A tyrosine sits among the strands of the binding site, offering a ring to pack against and a hydroxyl for hydrogen bonding. It belongs to the target, a PqqD family protein from an unclassified Sphingomonas, and the binder is a nanobody. All structures and binding changes here are computed, not measured.

Target sequence: MTITDDMMISQTGNALSTEIDGEAVLIGLETGRYFGLDSIGTEIWRRIEQPCRLDRLCTDLAEAFEGDPAMITAETRAFLALLVERDLARAA

Starting nanobody: QVQLQESGGGLVAAGGSLRLSCAASGNVPKGYIMGWYRQAPGKERELVASIIIEDFEAYADSVKGRFTISRDNAKNTVYLAMASLKPEDTAVYYCAAHELERGGDGPVFLDGDQYWGQGTQVTVSS

Predicted structure:
Amino acid sequence: MTITDDMMISQTGNALSTEIDGEAVLIGLETGRYFGLDSIGTEIWRRIEQPCRLDRLCTDLAEAFEGDPAMITAETRAFLALLVERDLARAA
Amino acid sequence: QVQLQESGGGLVAAGGSLRLSCAASGNVPKGYIMGWYRQAPGKERELVASIIIEDFEAYADSVKGRFTISRDNAKNTVYLAMASLKPEDTAVYYCAAHELERGGDGPVFLDGDQYWGQGTQVTVSS
Repeated sequence: MTITDDMMISQTGNALSTEIDGEAVLIGLETGRYFGLDSIGTEIWRRIEQPCRLDRLCTDLAEAFEGDPAMITAETRAFLALLVERDLARAA
Repeated sequence: QVQLQESGGGLVAAGGSLRLSCAASGNVPKGYIMGWYRQAPGKERELVASIIIEDFEAYADSVKGRFTISRDNAKNTVYLAMASLKPEDTAVYYCAAHELERGGDGPVFLDGDQYWGQGTQVTVSS
């Protein structure tokens, strides 16, 4: 699935989540599979609780975290693609 | 190697109760998550209940209010208390343990390892 800058990204509601020491653990309700996120992944997860444009999300993360904005954007896009693949997020 | 052994299954009348146990032995991974799954004939295995750490519990909608998952960490054992059983609860019940990697560089999306027991049959008669 290709995710474009103008798409809205949000959680599907197909998983329950909890945080352990600031890092999310997700359980996919239909698949019964568990997923762990690191602190950065957890921050992205929180930010898509409500729909958010991909380009705005990447811009906001590049401002919030130290590092190369192009790298942050690429890593964020790759992570979101995995979430969409696993039916944990949607892009519309 | 982690080995999981379920027990407590059997034949029970509708409306009855059972308590399943799942004992973990061997090199039990730290930080693992325990869950109960079931598989009825001709159906795919489905999640029934899960417990993360000590007290975050998740349940399938079909068992909410009737089933309770719990854990005794000193014994490396998880339990499934089943009440108000229905014929549609008939299945082989499997215990699973999931090792979940936490912490790492950058945004990470990880599956943990999964370990499965051999299953215990629960049969609910009408």

Numbering runs sequentially along each chain, not by an antibody scheme. That tyrosine is the target's Tyr34, met at the start by the binder's Ile33, Ser50, Ile52, His98 and Leu100. The binder's CDR2 loop lies against target residues 17 to 20, while CDR3 follows the strand around Gly36 toward the target's helices. Every replacement below is in the binder.

What happens with Ser50→Arg, Phe56→Gln and Leu110→Phe? The variant scores below the starting design, which remains the running best. Ser50 hydrogen-bonds to the target's Tyr34, and a long arginine may not fit there. No reliable structure emerges, so the new contacts are unknown.

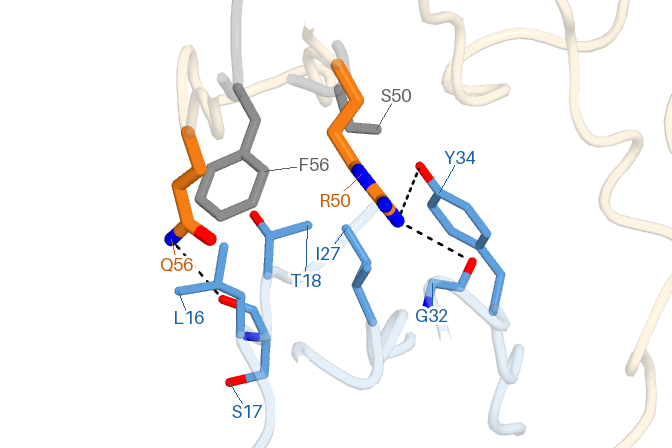
Ser50→Arg and Phe56→Gln near target Thr18 and Tyr34, with old side chains gray, new ones orange and target residues blue. Dashes in these pictures mark polar contacts in a single prediction; the text follows the consensus of the predictions, so the two can differ.

How about Ile53→Asn, Pro107→Arg and Val108→Ile? This variant is predicted to bind better, and all three are carried forward. Where proline rested against the target's helices, Arg107 forms salt bridges with target Asp38 and Glu75. It also makes a backbone hydrogen bond with Asp38. Ile108 packs against target Phe35 and Leu37, while Asn53 loosens the contact with target Ile20. The binder's Phe109 leaves target Phe35, Phe79 and Leu83 and gains a backbone bond to Gly36. Charge pairing plausibly helps, though no replacement is isolated.

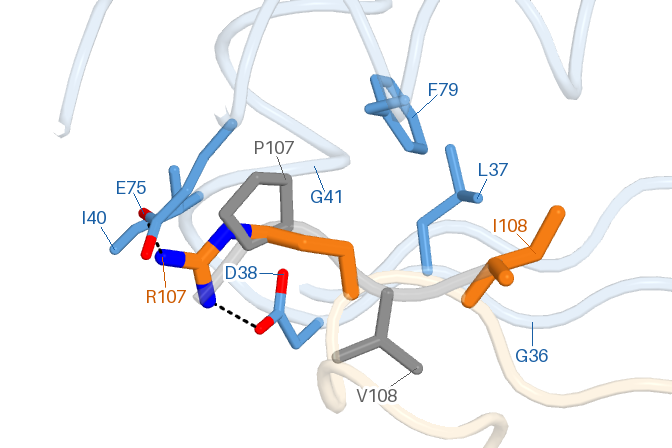
Pro107→Arg and Val108→Ile with target Leu37, Asp38 and Glu75.

What do Ile52→Pro, Phe56→Leu, Phe109→Leu and Asp111→Tyr do? They score far below the running best, with no dependable placement on the target. Ile52 covers target Thr18, Val25 and Tyr34, and proline could both shrink that cover and distort CDR2.

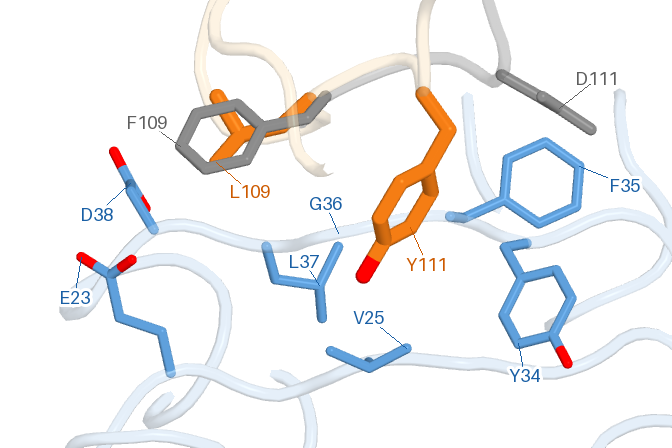
Phe109→Leu and Asp111→Tyr with target Tyr34, Gly36 and Asp38.

And Leu110→Pro alone? It is predicted to be neutral and is not kept. Leucine lies against target Phe35 and Arg86, whereas proline only grazes Tyr34 and Phe35, suggesting that leucine's packing contributes little.

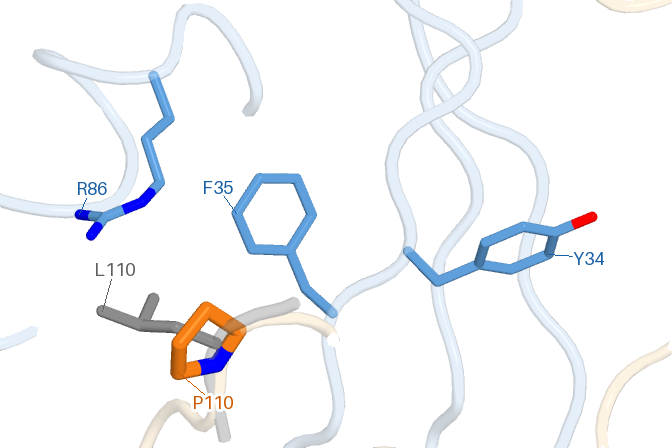
Leu110→Pro with target Tyr34, Phe35 and Arg86.

How does the design take Ile33→Leu, Leu100→Asn and Ile108→Val? It is predicted to bind much more weakly, and its position becomes uncertain. Between them, the original side chains touch target Tyr34, Phe35 and Leu37, a hydrophobic stretch that may be poorly served by a polar asparagine or a shorter valine.

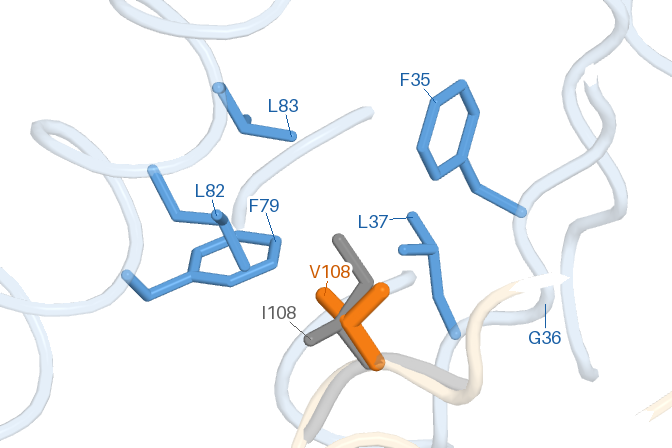
Ile108→Val with target Phe35, Leu37 and Phe79.

What follows from Ile52→Phe, Phe56→Asn, Leu100→Pro and Asp111→Ala? The variant is far inferior by the score and yields no trustworthy complex. Asparagine may poorly replace the ring lying across target Leu16, Ser17 and Thr18, and proline may bend CDR3 away from target Tyr34.

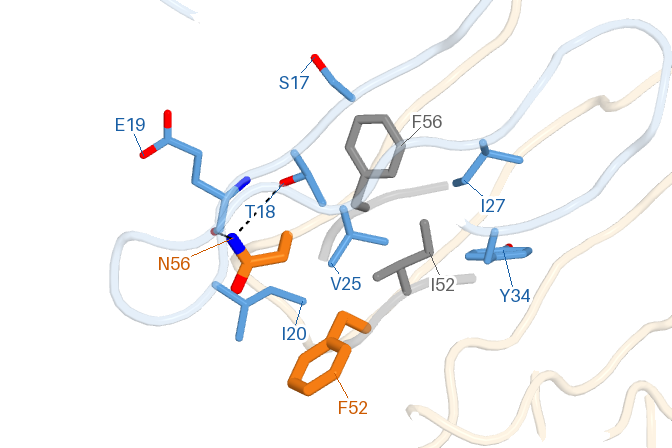
Ile52→Phe and Phe56→Asn with target Thr18, Val25 and Tyr34.

Where do Ile52→Tyr, Ala58→Val and Leu110→Gly leave the design? It scores below the running best. Both CDR2 replacements add bulk facing the target's strands, and glycine makes CDR3 more flexible, but without a settled structure these explanations are guesses.

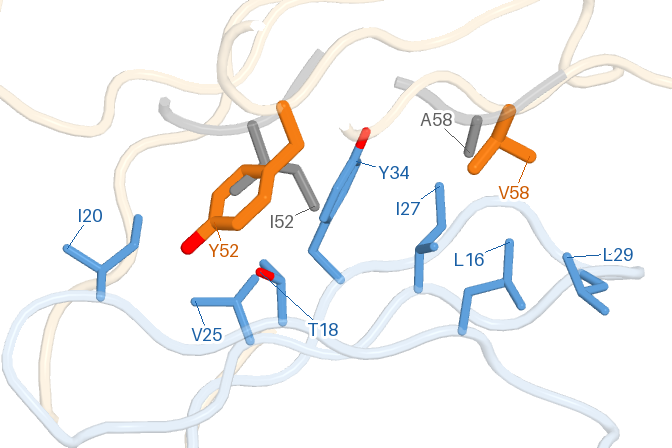
Ile52→Tyr and Ala58→Val with target Leu16, Val25 and Ile27.

What about Tyr59→Trp, Leu100→Met and Gly106→Ala? The set is predicted to be strongly deleterious. Of the original residues, only Leu100 sits firmly on the target, at Tyr34 and Phe35. The new arrangement is unresolved, and the contacts do not explain so large a drop.

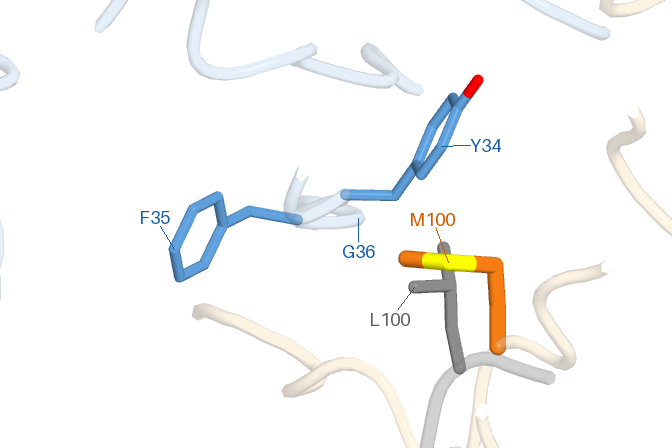
Leu100→Met with target Tyr34, Phe35 and Gly36.

What does Phe56→Gln do by itself? Predicted binding is much worse, and the nanobody can no longer be placed with confidence. Here the loss belongs to one replacement. The flat ring spans target Leu16, Ser17 and Thr18, and a flexible, polar glutamine probably cannot reproduce that fit.

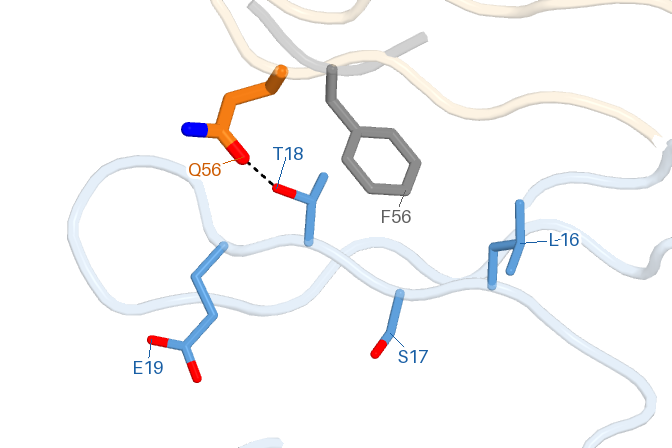
Phe56→Gln with target Leu16, Ser17 and Thr18.

How do Ser50→Gly, Phe56→Val, Arg107→Ser and Phe109→Ile fare? They score far below the running best, leaving no clear binding geometry. Likely costs include the hydroxyl that bonds to target Tyr34, the ring at 56, and the charge that pairs with target Asp38 and Glu75.

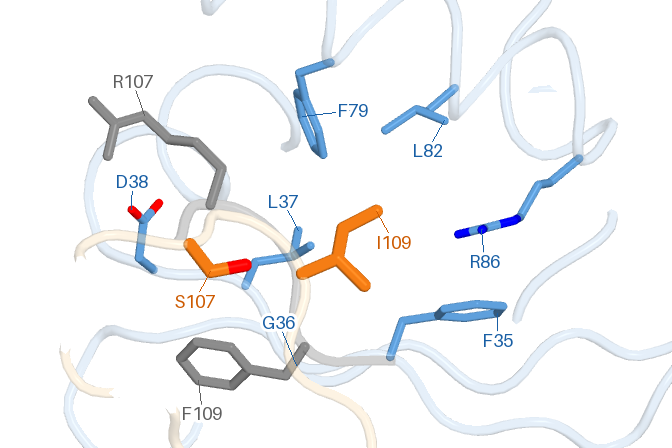
Arg107→Ser and Phe109→Ile with target Gly36, Asp38 and Phe79.

What if Ser50→Gly comes with Phe56→Met, Tyr59→Arg and Gly106→Ala? This variant is predicted to bind worse, and its contacts cannot be read reliably. Methionine is hydrophobic but lacks a ring's shape, which may matter, as may the missing serine hydroxyl.

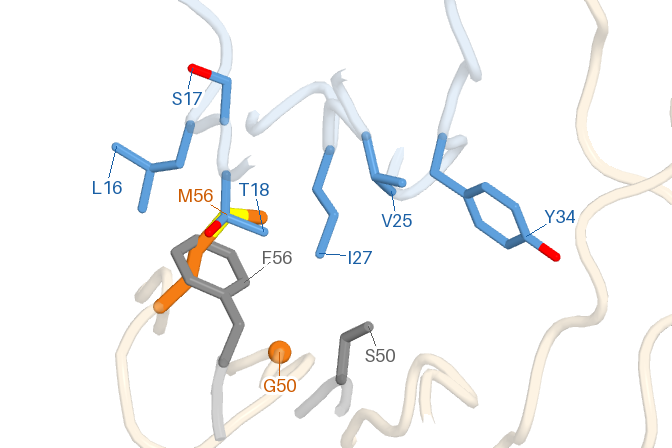
Phe56→Met and Ser50→Gly with target Leu16, Thr18 and Tyr34.

What comes of Phe56→Leu, Leu100→Ala, Arg107→Ser and Asp111→Arg? The result is far inferior by the score, with no credible bound arrangement. Two packing side chains shrink, and serine cannot form salt bridges with target Asp38 and Glu75. Arg111 might also repel the target's Arg33.

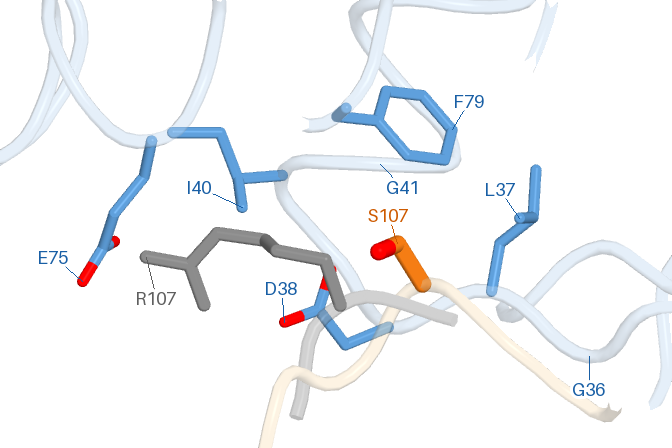
Arg107→Ser with target Asp38, Ile40 and Glu75.

And Ser50→Asp, Ala58→Ser, Tyr59→Arg and Phe109→Leu? Binding is predicted to be much weaker. The modelled complex is too uncertain to interpret, but burying an aspartate's charge against the target's Tyr34 could be costly.

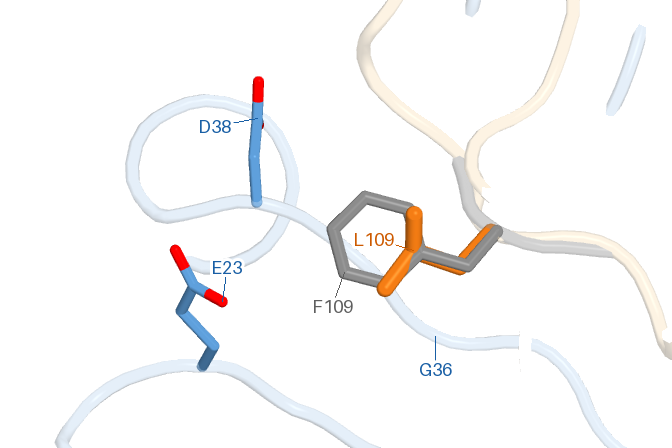
Phe109→Leu with target Glu23, Gly36 and Asp38.

What is the effect of Phe109→Trp and Asp111→Ile? The pair scores above the running best and is carried forward. Trp109 keeps the backbone bond to target Gly36 and extends its packing to Leu37. Where aspartate hardly reached the target, Ile111 lies against Tyr34, Phe35 and Gly36 and makes a backbone hydrogen bond with Tyr34. Isoleucine favors extended backbones, so better strand pairing may outweigh the contacts that the binder's Ile52 and Leu100 lose with that tyrosine.

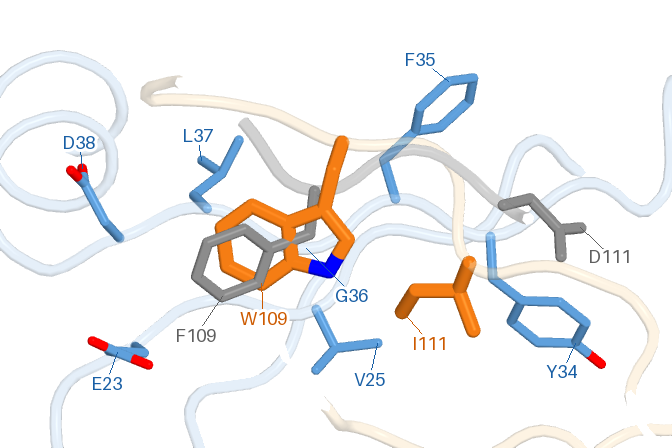
Phe109→Trp and Asp111→Ile with target Tyr34, Gly36 and Leu37.

How does this design respond to Ile52→Phe, Phe56→Leu and Gly106→Trp? It is predicted to bind far worse, with no well-defined position. A ring at 52 may crowd target Thr18 and Val25, while leucine at 56 may cover the target's strand less well.

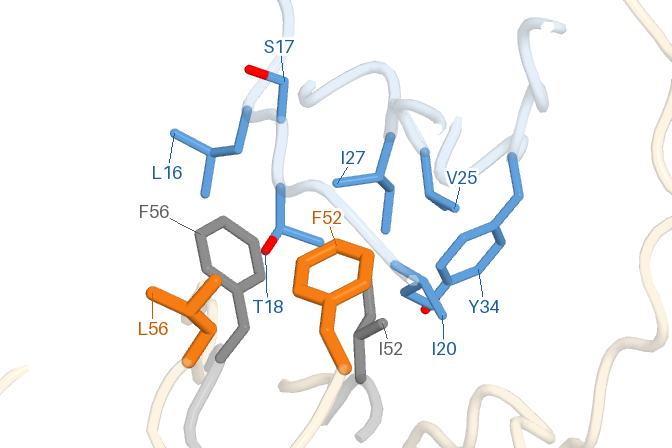
Ile52→Phe and Phe56→Leu with target Leu16, Thr18 and Val25.

What about Ser50→Tyr, Phe56→Tyr, Gly106→Pro and Ile108→Leu? Together they are predicted to be strongly deleterious, and the structure is in doubt. In the running best, Ile108 nestles among target Phe35, Leu37, Phe79 and Leu82. Different branching could spoil that fit, though a bulky tyrosine at 50 is an equally plausible cause.

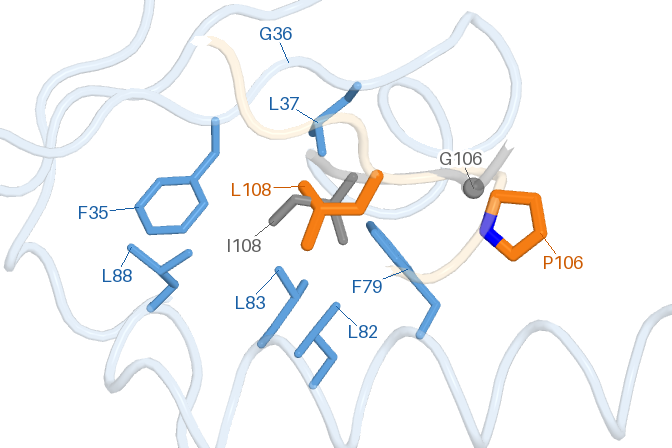
Ile108→Leu and Gly106→Pro with target Phe35, Leu37, Phe79 and Leu82.

What does Gly106→Glu do alone? It is predicted to be beneficial and joins the running best. Both glycine and glutamate merely brush the target's Asp38, so the contacts do not explain the gain.

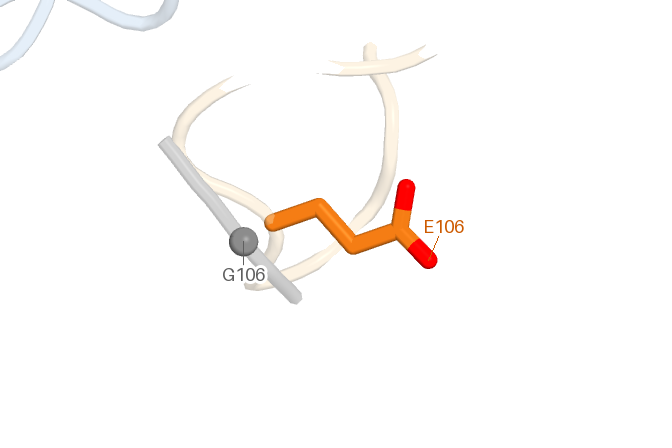
Gly106→Glu, with no target residue close enough to be drawn.

How do Met34→Val, Ile52→Leu, Glu54→Asn and Gly112→Asp fare? The variant is superior by the score, and all four are kept. Glu54 had no stable contact, but Asn54 hydrogen-bonds to target Thr18 and the backbone of Glu19 and rests on Ile20. Leu52 trades target Thr18 for Ile20 and Val25 while keeping Ile27. The binder's Val34 and Asp112 make no lasting contact, so a better CDR2 fit is the likely, though unisolated, reason.

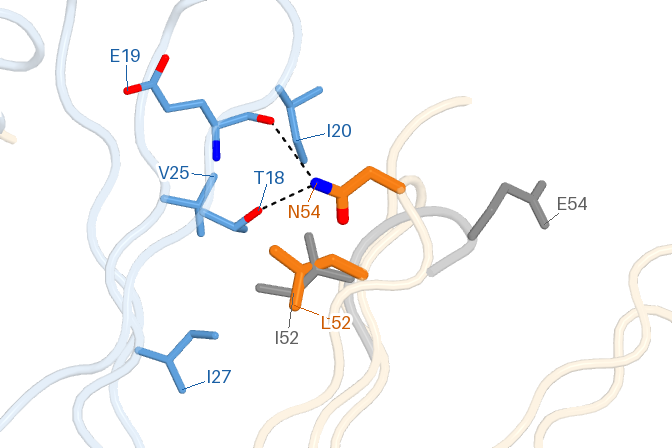
Ile52→Leu and Glu54→Asn with target Thr18, Glu19, Ile20 and Val25.

What happens with His98→Leu, Asp105→Gly and Leu110→Asp? The variant is predicted to bind more tightly and becomes the running best. Leu110 simply leaned on the target's Arg33, whereas Asp110 forms a salt bridge with it and still touches target Phe35. Leu98 meets target Tyr34 as histidine did, position 105 stays clear of the target, and the binder's Leu100 gains contact with target Ile20. The new charge pair may contribute, but the three replacements are tested only together.

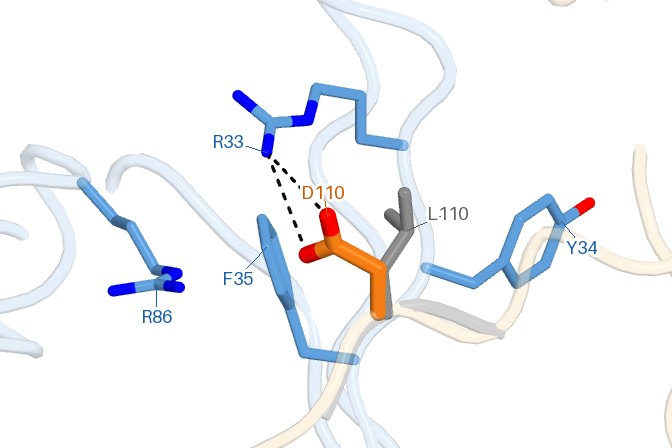
Leu110→Asp with target Arg33, Phe35 and Arg86.

That variant is the best overall, scoring far above the start with a confidently predicted interface. It carries Val34, Leu52, Asn53, Asn54, Leu98, Gly105, Glu106, Arg107, Ile108, Trp109, Asp110, Ile111 and Asp112.

Final nanobody: QVQLQESGGGLVAAGGSLRLSCAASGNVPKGYIVGWYRQAPGKERELVASILNNDFEAYADSVKGRFTISRDNAKNTVYLAMASLKPEDTAVYYCAALELERGGGERIWDIDDQYWGQGTQVTVSS

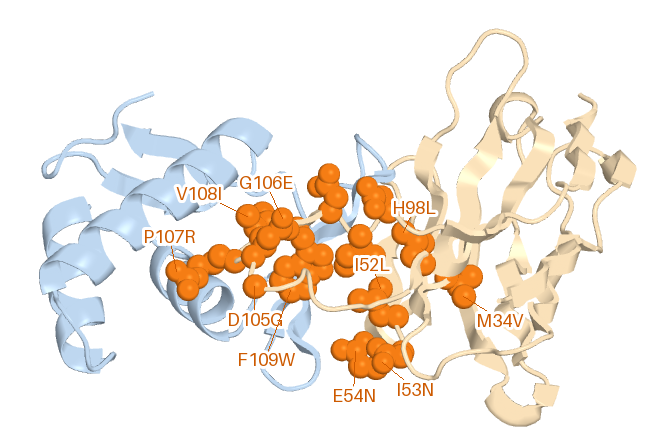
The final complex, with the target pale blue, the binder pale orange and side chains that differ from the start as orange spheres.

The predictions favor a CDR3 whose backbone at 107, 109 and 111 pairs with target Asp38, Gly36 and Tyr34. Along it, they favor a positive side chain at 107 for target Asp38 and Glu75, isoleucine at 108 for the hydrophobic patch between strand and helix, a large aromatic at 109, an acid at 110 for target Arg33, and a branched hydrophobic residue at 111. Glutamate at 106 helps for reasons unseen.

In CDR2 they favor a small hydroxyl at 50 for target Tyr34, which hydrophobic binder residues 33 and 98 also flank. They prefer an aliphatic side chain at 52, a neutral hydrogen-bonding amide at 54 and phenylalanine at 56. Glutamine at 56 is the clearest thing to avoid. Replacing Ser50, placing a ring at 52, removing the charge at 107 and changing Leu100 or Ile108 also look unfavorable, though that evidence comes only from combined replacements.